Substitutions in an Antibody Fv Against Ferrovibrio Hemerythrin

The target was hemerythrin from Ferrovibrio sp., in a sequence that may represent one domain of the protein. The binder was an antibody Fv, made of a heavy-chain and a light-chain variable domain, each numbered sequentially from its first residue. Each change in binding was predicted, not measured, and the structures were computed too.

Target sequence: MNSMTMCRCATLETIDVRFLAQGIRNALILGNTVRLMPGQAFLFVSDRDPKPFFYQLKNGFPGIFRWDYLGQGPDIWQICITRIAT

Starting design: VH: EVQLVESGGDLVKPGGSLKLSCAASGFTFRYYPMSWVRQTPDKRLEWVATINQAGDTTYYPDTVKGRFTISRDNAKNTLYLQMSSLKSEDTAMYYCTRLYYLTKKTGPLMTYWGQGTSVTVSS VL: NIMMTQSPSSLAVSAGEKVTMNCKSSQSLLYSKYGINLLAWYQQKPGQSPKLLIYWASNRYSGVPDRFTGSGSGTDFTLTISSVQTEDLAVYYCHQSASSPPYTFGGGTKLEIK

Computed backbone of the complex, before any changes:
């Protein structure tokens, strides 16, 4: 199943957080996530699996955001975060 | 460890052509946009060319646009700069750089630099 | 095009002294969406290529000693070395990477150690 057909990230901003310190990285990803309007998405690029942040969104904002892996390593993780249109 | 090694610098006459190479190792080359930056004899630094990861989007300042072509071969982990219609003001040390962008709307940081290759344009 | 002006062009100090060097841009470098200034500092030691020292005006790149401090916003930026070491002998360049090329460097500040 191709997650790209469920994500519109190709039309939105891509944020590359590789090589940033974890605190800066978390602040940028969270800031972009909370600024999403319904139906909007952004893509971020990481040098490691950002799974802790996935659980942060799942637990803190249940049902608000969709998380799609577009690339799953081993060197590059690409994640699309979408604010669900309701 | 990240390594960028430039080669192909030479003495050439005005109007001549030269192709520079930059061999990359220690990282997955295709994942990173790349640039050439030059340093003139008076030690000024000048951005020369940028290429995206896929090699299908390039940018140049007006000073070299139409004369220089940046390209890459991701299978060979090599960046190139084809220079033509060379002028004396193109005399410089040419550095290959690996770029980091926060986004496409924020310009790059040059996080790694090669050792440079020297180009002299003189009659 | 954004013009970058550095001052002074050179200075000499004794080891242990504090130094301050300045960089001014002809246009604001503030990227308001993220609240960051698109200004970096590069260090070039004798016989070496430049290396990234400070990014987004005030963030030290990995491995950079905490004696290096970047500050400023908008059009006026400062690099400070709190206690200069002999290995800090270098030319320091500021560089703007605002949203559209060309991306331009300042003329450099040469730091010499007495």
């Amino acid at each position: 199943m191709n997650s790209m057909t469920m994500c519109r990230c190709a039309t939105l901003e891509t944020i590359d957080v590789r090589f940033l310190a974890q605190g800066i990285r978390n602040a940028l990803i969270l800031g972009n996530t909370v600024r999403l309007m319904p139906g909007q998405a952004f893509l971020f690029v990481s040098d490691r699996d950002p799974k802790p942040f996935f659980y942060q969104l799942k637990n803190g904002f249940p049902g608000i955001f969709r998380w799609d892996y577009l690339g799953q390593g081993p060197d590059i993780w690409q994640i699309c975060i979408t604010r669900i249109a309701t | 460890e990240v390594q960028l090694v430039e080669s192909g610098g030479d003495l050439v006459k005005p109007g001549g052509s030269l192709k520079l190479s930059c061999a990359a190792s220690g990282f997955t080359f295709r994942y990173y946009p790349m640039s050439w930056v030059r340093q003139t004899p008076d030690k000024r630094l000048e951005w020369v060319a940028t290429i995206n990861q896929a090699g299908d989007t390039t940018y140049y300042p007006d000073t070299v646009k139409g004369r220089f072509t940046i390209s890459r071969d991701n299978a060979k982990n090599t960046l190139y700069l084809q220079m033509s219609s060379l002028k004396s003001e193109d005399t410089a040390m040419y550095y290959c750089t690996r770029l980091y962008y926060l986004t496409k709307k924020t310009g790059p940081l040059m996080t790694y630099w090669g050792q440079g290759t020297s180009v002299t344009v003189s009659s | 095009n954004i013009m970058m002006t550095q001052s002074p062009s050179s200075l000499a100090v004794s080891a242990g002294e504090k130094v301050t060097m300045n960089c001014k841009s002809s246009q604001s470098l503030l990227y308001s969406k993220y609240g960051i200034n698109l200004l970096a500092w590069y260090q070039q030691k004798p016989g070496q290529s430049p290396k990234l020292l400070i990014y987004w005006a005030s963030n030290r790149y990995s491995g950079v000693p905490d004696r290096f401090t970047g500050s400023g916003s908008g059009t006026d930026f400062t690099l400070t070395i709190s206690s200069v070491q002999t290995e800090d002998l270098a030319v320091y360049y500021c560089h703007q990477s605002a949203s559209s090329p060309p991306y331009t460097f300042g003329g450099g500040t040469k730091l010499e150690i007495k």

The starting design was modelled across a target surface that mixed greasy and charged residues. Heavy-chain Leu102, in CDR-H3, lay against target Ile15 and Leu28 and shared a backbone-to-backbone hydrogen bond with Asp16. Nearby, the side chain of heavy-chain Tyr100 hydrogen-bonded to the backbone of Asp16, and Thr103 touched Glu13 and Ile15. In CDR-H1, Tyr31 met target Ile76 and Tyr32 met Arg18. On the light-chain side, Lys33 formed a salt bridge with Glu13, Tyr34 hydrogen-bonded to Glu13 and Asn32, and Tyr55 and Trp56 covered Leu20, with Trp56 also reaching Leu28. This was the first incumbent.

1. The design carrying heavy-chain Y31R, Y100K and Y101W was predicted to come out far behind the incumbent, which was kept. Tyr31 had rested on target Ile76, Tyr100 had bonded to the backbone of Asp16, and Tyr101 had only grazed Asp16. With all three replaced, the model gave no reliable placement, so no new contacts could be read. One possible reason is that two added positive charges replaced aromatic surface, but the three substitutions were not separated.

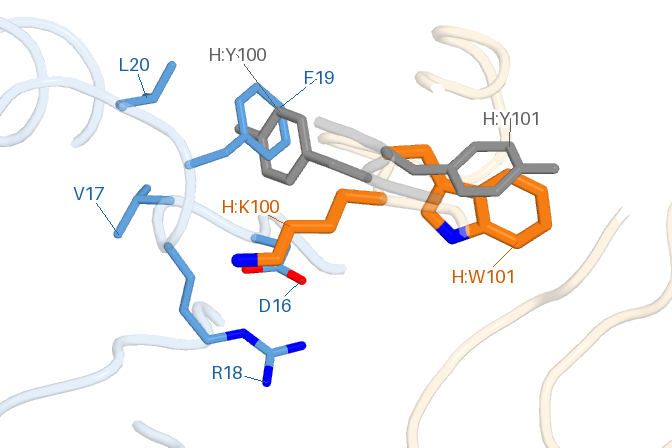
Close-up of heavy-chain Y100K and Y101W near target Asp16, Arg18, Phe19 and Leu20, with the old side chains in gray, the new ones in orange and the target's residues in blue. Dashes in these pictures mark polar contacts in a single prediction; the discussion ignores those that don't recur across predictions.

2. Heavy-chain Y32R and K104S, combined with light-chain Y34W, pushed predicted binding downward, and the incumbent stayed. Heavy-chain Tyr32 had hydrogen-bonded to target Arg18 and lain against it; Arg32 kept no lasting contact. Ser104 came only marginally near Thr14. Light-chain Trp34 added contact with Ile15 but lost the hydrogen bonds that Tyr34 had made to Glu13 and Asn32, while the backbone of light-chain Lys33 gained one to Arg35. Repulsion between Arg32 and the like-charged Arg18 may have contributed, though the shares of the three substitutions remained unknown.

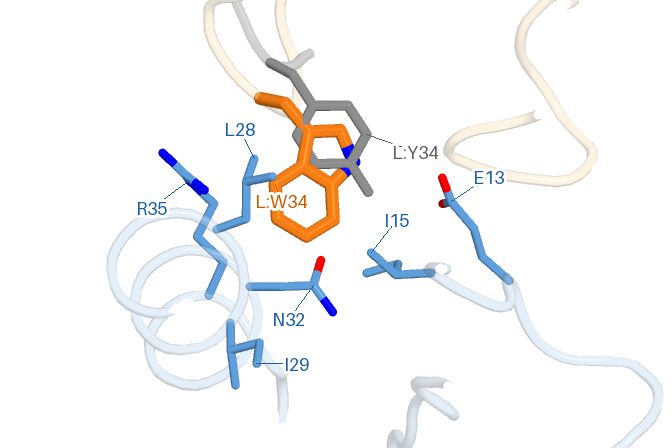
Close-up of light-chain Y34W with target Glu13, Ile15, Leu28, Asn32 and Arg35.

3. The call for heavy-chain Y31F with light-chain Y34V and I36L was that binding would be far down, so the incumbent was retained. Tyr31 had contacted target Ile76, and light-chain Tyr34 had joined hydrogen bonds to Glu13 and Asn32 with contact on Leu28. Light-chain Ile36 had no steady contact to lose. The altered design had no trustworthy pose. Valine is smaller than tyrosine and has no hydroxyl, which may have mattered at position 34, but the trial did not isolate that change.

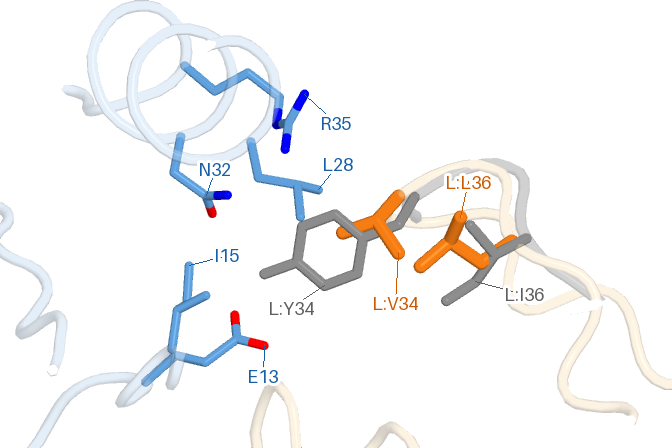
Close-up of light-chain Y34V and I36L, laid onto the earlier design's pose, with target Glu13, Ile15, Leu28, Asn32 and Arg35.

4. With light-chain K33D applied to the binder, binding was expected to go down, and the incumbent was unchanged. This CDR-L1 position faced target Glu13, where Lys33 had formed a salt bridge. Asp33 held no steady contact with the target. Because this substitution was made alone, the predicted loss belonged to it. The likely reason is charge: lysine attracts glutamate, whereas aspartate repels it.

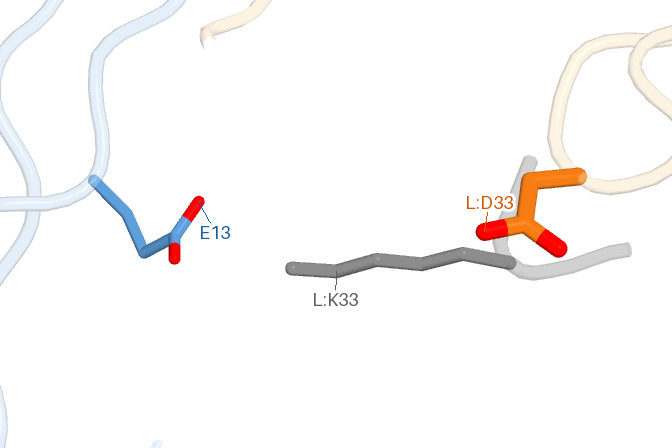
Close-up of light-chain K33D with target Glu13.

5. Predicted binding of the target after heavy-chain T28S and Y31F improved, and this design became the new incumbent. Both positions lie in CDR-H1. Thr28 had just brushed target Asp75, while Ser28 hydrogen-bonded to it and sat against it. Phe31 kept the contact with Ile76, added one with Asp75, and made a hydrogen bond to Arg18 through its own backbone. The closer fit around Asp75 may explain the gain, but the two substitutions could not be credited separately.

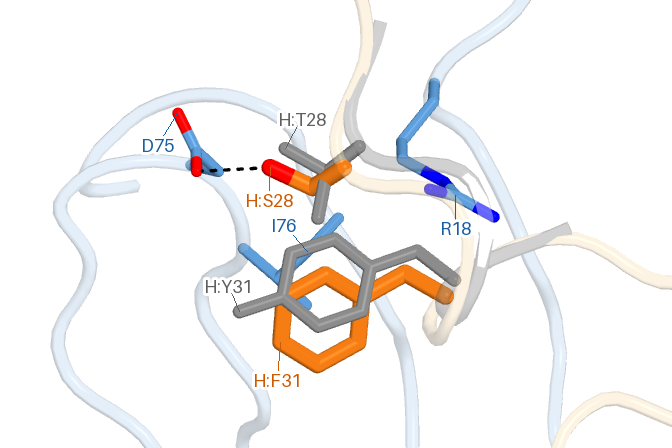
Close-up of heavy-chain T28S and Y31F with target Arg18, Asp75 and Ile76.

6. Under heavy-chain Y100W and L102F with light-chain G35N, the interface with the target was predicted to become stronger, and the design replaced the incumbent. Trp100 kept the side-chain hydrogen bond to the backbone of target Asp16, added one to the Asp16 side chain, and extended its contact from Phe19 to Leu20. Phe102 kept Ile15 and the backbone pairing with Asp16 while regaining Leu28. Light-chain Asn35, like Gly35, had no steady contact. Elsewhere, light-chain Tyr55 and Trp56 gained contact with Leu20 and Leu28 respectively, whereas Phe31 lost its backbone bond to Arg18 and Thr103 lost Glu13. Larger aromatic surfaces in CDR-H3 probably helped, although the substitutions came as a set.

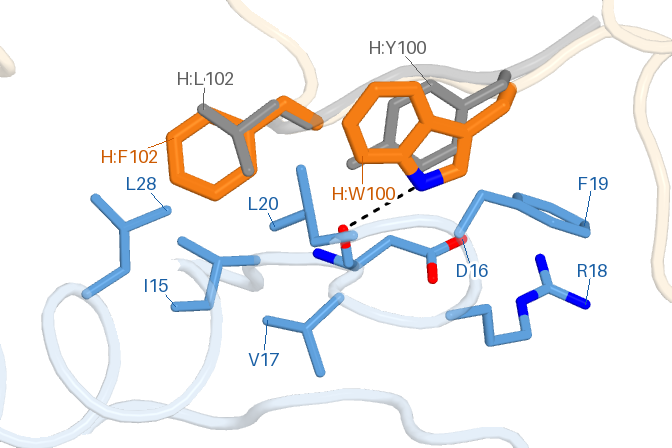
Close-up of heavy-chain Y100W and L102F with target Ile15, Asp16, Phe19, Leu20 and Leu28.

7. The design with heavy-chain Y101F and F102Y was predicted to come out far behind the incumbent, which remained in place. Phe101, like Tyr101 before it, made only slight contact with target Asp16. Tyr102 kept Ile15, Leu28 and the backbone pairing with Asp16, and even gained Leu20 and a hydrogen bond to Asn32. The binder also shifted on the target: Trp100 lost its bond to the Asp16 side chain, and heavy-chain Tyr32 and Arg98 both left Phe19. Those losses may have outweighed the gains, but the contacts alone did not account for so large a predicted drop.

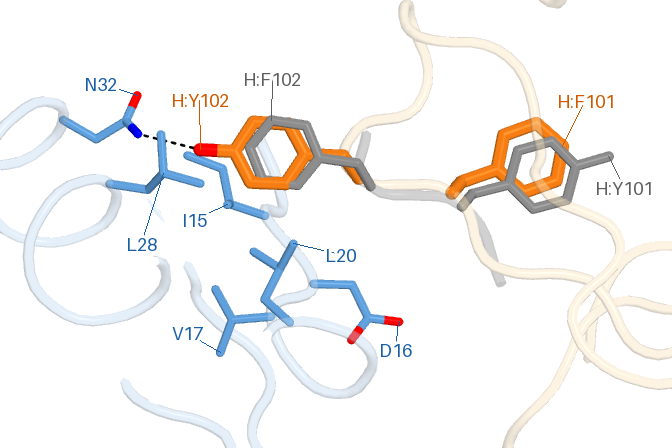
Close-up of heavy-chain Y101F and F102Y with target Ile15, Asp16, Leu20, Leu28 and Asn32.

8. Heavy-chain F102R pushed predicted binding sharply downward, leaving the incumbent as it was. Phe102 had been set against target Ile15 and Leu28, with its backbone paired to Asp16. Arg102 yielded no dependable pose, so its new surroundings could not be described. This was a single substitution, and the predicted loss could be assigned to it. A charged side chain was probably a poor replacement for an aromatic one facing greasy residues.

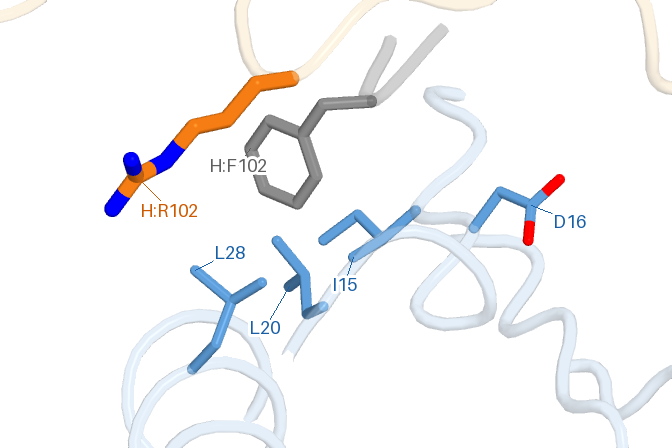
Close-up of heavy-chain F102R with target Ile15, Asp16, Leu20 and Leu28.

9. The call for light-chain Y55M was that binding would be up, and the design became the incumbent. Position 55 is a framework residue beside CDR-L2. Tyr55 had rested on target Leu20, while Met55 made only light contact with Leu20 and Phe19. Light-chain Tyr61 meanwhile gained contact with Phe19. The substitution was made alone, so the predicted improvement was its own, but the direct contacts at position 55 did not explain it; the new Tyr61 contact was at most a partial clue.

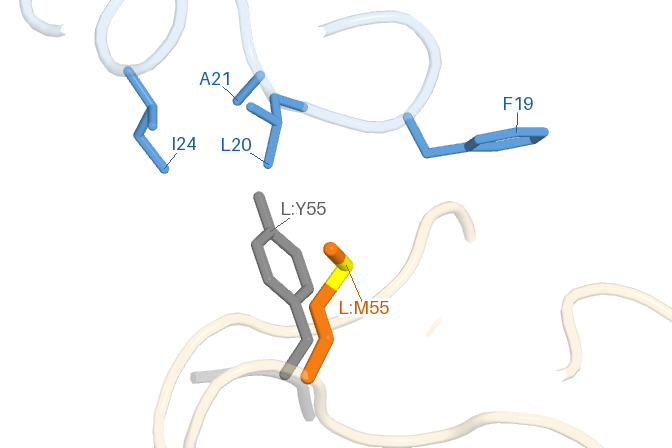
Close-up of light-chain Y55M with target Phe19, Leu20 and Ile24.

10. With heavy-chain T57K applied to the binder, binding was expected to stay flat, and the incumbent was kept. Thr57, in CDR-H2, had no steady contact with the target, and neither did Lys57. The added positive charge apparently lay too far from the target to matter much.

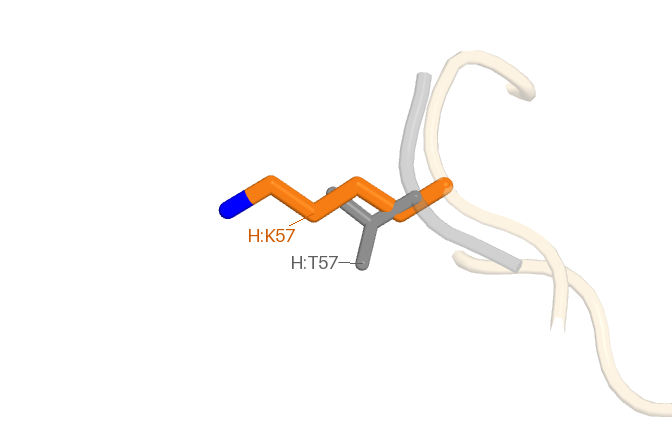
Close-up of heavy-chain T57K, with no target residue close enough to be drawn.

11. Predicted binding of the target after heavy-chain Q53P and F102L deteriorated, and the incumbent held its place. Position 53, in CDR-H2, had no steady target contact with either residue. At position 102, Leu kept target Ile15, Leu28 and the backbone pairing with Asp16 but lost the contact that Phe102 had made with Leu20. Light-chain Trp56 also lost Leu28. The smaller, non-aromatic leucine may have covered the greasy patch less fully, though an effect of proline on its loop could not be excluded.

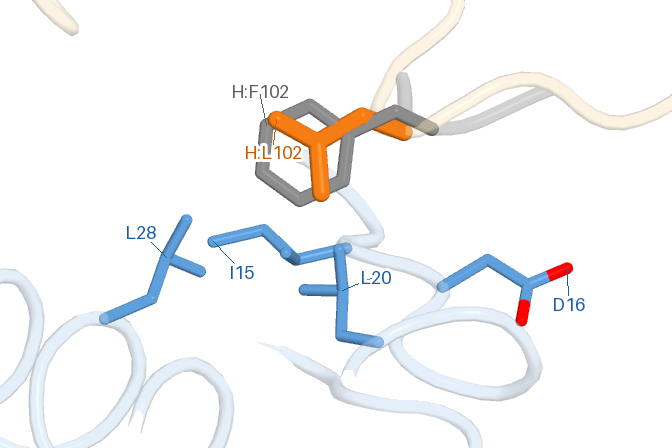
Close-up of heavy-chain F102L with target Ile15, Asp16, Leu20 and Leu28.

12. Under heavy-chain Y32D with light-chain K33N and W56V, the interface with the target was predicted to become weaker, and the incumbent stayed. Asp32 lost the contacts Tyr32 had made with target Arg18 and Phe19. Asn33 gave up the salt bridge to Glu13 and merely skimmed Arg35. Val56 still touched Leu20 but no longer Leu28. Light-chain Tyr34 and Met55 gained contacts with Ile15 and Leu20, and light-chain Asn59 bonded to the backbone of Phe19. The loss of aromatic surface and of a charge pair may have outweighed these gains, with no way to rank the three substitutions.

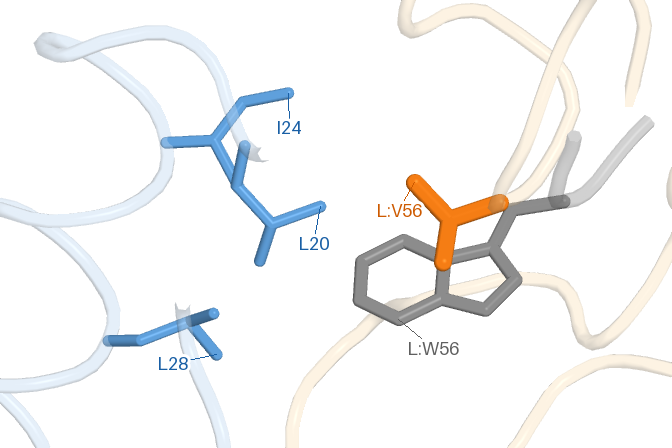
Close-up of light-chain W56V with target Leu20, Ile24 and Leu28.

13. The design with heavy-chain S28T and W100R and light-chain N35G was predicted to come out far behind the incumbent, which was retained. Ser28 had hydrogen-bonded to target Asp75, and Trp100 had bonded to Asp16 while covering Phe19 and Leu20. Light-chain Asn35 had no steady contact. The model found no convincing pose for the new combination. Arginine could in principle attract Asp16, but it lacks tryptophan's broad aromatic face, a possible reason for the loss that this mixed trial could not confirm.

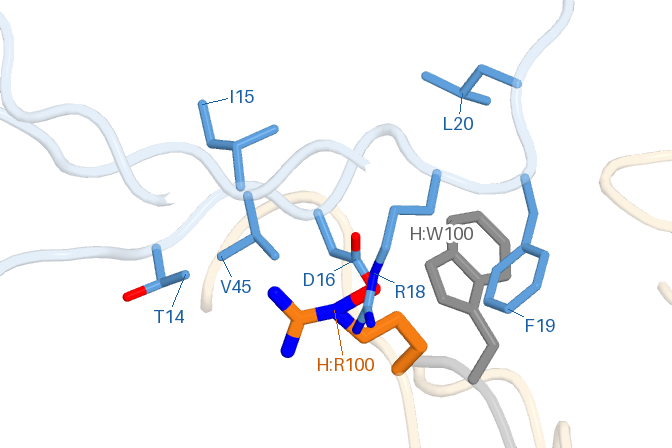
Close-up of heavy-chain W100R with target Asp16, Arg18, Phe19 and Leu20.

14. Heavy-chain F31V and T103K pushed predicted binding downward, and the incumbent was unchanged. Val31 kept target Ile76 and made a backbone hydrogen bond to Arg18, but lost Asp75. Lys103 stayed on Ile15 and formed a salt bridge with Glu13. At the same time, light-chain Lys33 lost its own salt bridge with Glu13, light-chain Tyr34 lost its hydrogen bond there, and Ser28 lost its bond to Asp75. The new lysine may simply have displaced existing partners of Glu13, although the effect of F31V was not separated.

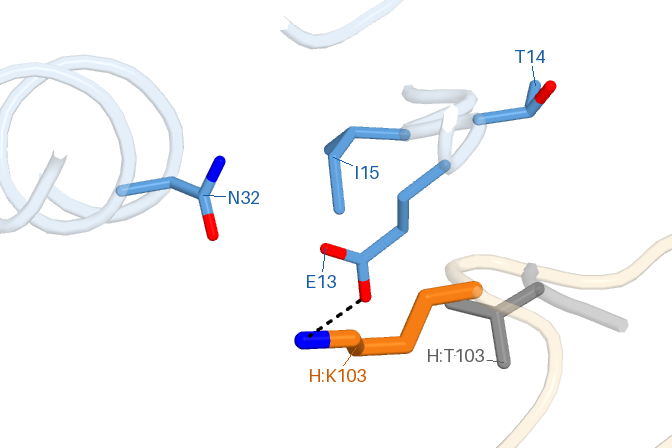
Close-up of heavy-chain T103K with target Glu13, Thr14, Ile15 and Asn32.

15. The call for heavy-chain F31N, R98I and F102V was that binding would be far down, so the incumbent was kept. Phe31 had met target Asp75 and Ile76, Arg98 had lain against Phe19, and Phe102 had covered Ile15, Leu20 and Leu28. No credible pose emerged with the three replacements. Two aromatic side chains were lost at once, which may have stripped away too much contact surface, but no single substitution could be blamed.

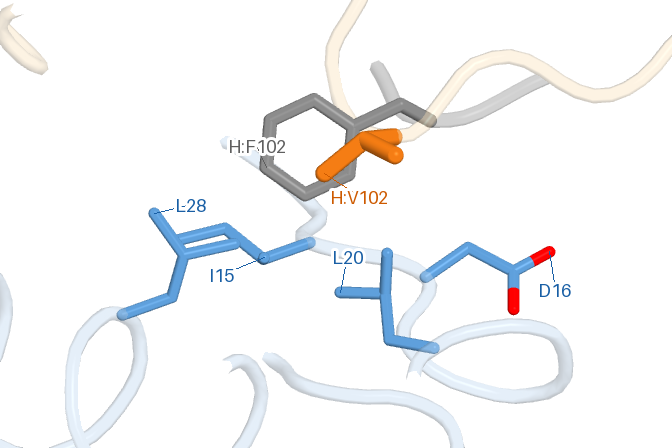
Close-up of heavy-chain F102V with target Ile15, Asp16, Leu20 and Leu28.

The best design overall was the one reached with light-chain Y55M. It also carried heavy-chain T28S, Y31F, Y100W and L102F and light-chain G35N, and its predicted binding was far better than that of the starting design.

Final design: VH: EVQLVESGGDLVKPGGSLKLSCAASGFSFRFYPMSWVRQTPDKRLEWVATINQAGDTTYYPDTVKGRFTISRDNAKNTLYLQMSSLKSEDTAMYYCTRLWYFTKKTGPLMTYWGQGTSVTVSS VL: NIMMTQSPSSLAVSAGEKVTMNCKSSQSLLYSKYNINLLAWYQQKPGQSPKLLIMWASNRYSGVPDRFTGSGSGTDFTLTISSVQTEDLAVYYCHQSASSPPYTFGGGTKLEIK

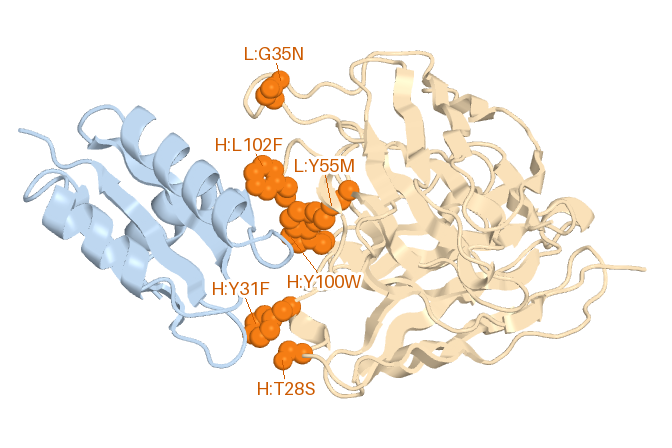
The whole final complex, with the target in pale blue, the binder in pale orange and the side chains that differ from the start shown as orange spheres.

What this target wanted from a binder, as far as the predictions showed, was an aromatic center flanked by well-matched polar contacts. Heavy-chain position 102 faced target Ile15, Leu20 and Leu28, and the predictions favored Phe there. Arg was strongly disfavored on its own; Leu, Val and Tyr appeared only in losing combinations, so their individual costs were less certain. At heavy-chain position 100, Trp suited Asp16, Phe19 and Leu20, while Lys and Arg both appeared in designs that fell far behind.

In CDR-H1, Ser28 and Phe31 were favored as a pair beside Asp75 and Ile76, and Tyr32 was worth keeping against Arg18 and Phe19, since both charged replacements lost steady contact.

On the light chain, position 33 called for a positive charge opposite Glu13, and the single change to Asp made the case against a negative one. Tyr34 offered both ring surface and hydrogen bonding, and Trp56 covered Leu20 and Leu28; their replacements were tested only in combinations. Met55 was favored for reasons the contacts left open.

The predictions therefore advised against placing charge on the greasy patch, trimming its aromatic side chains, or adding a second lysine to compete for Glu13. Heavy-chain position 57, away from the target, appeared tolerant but offered no predicted gain.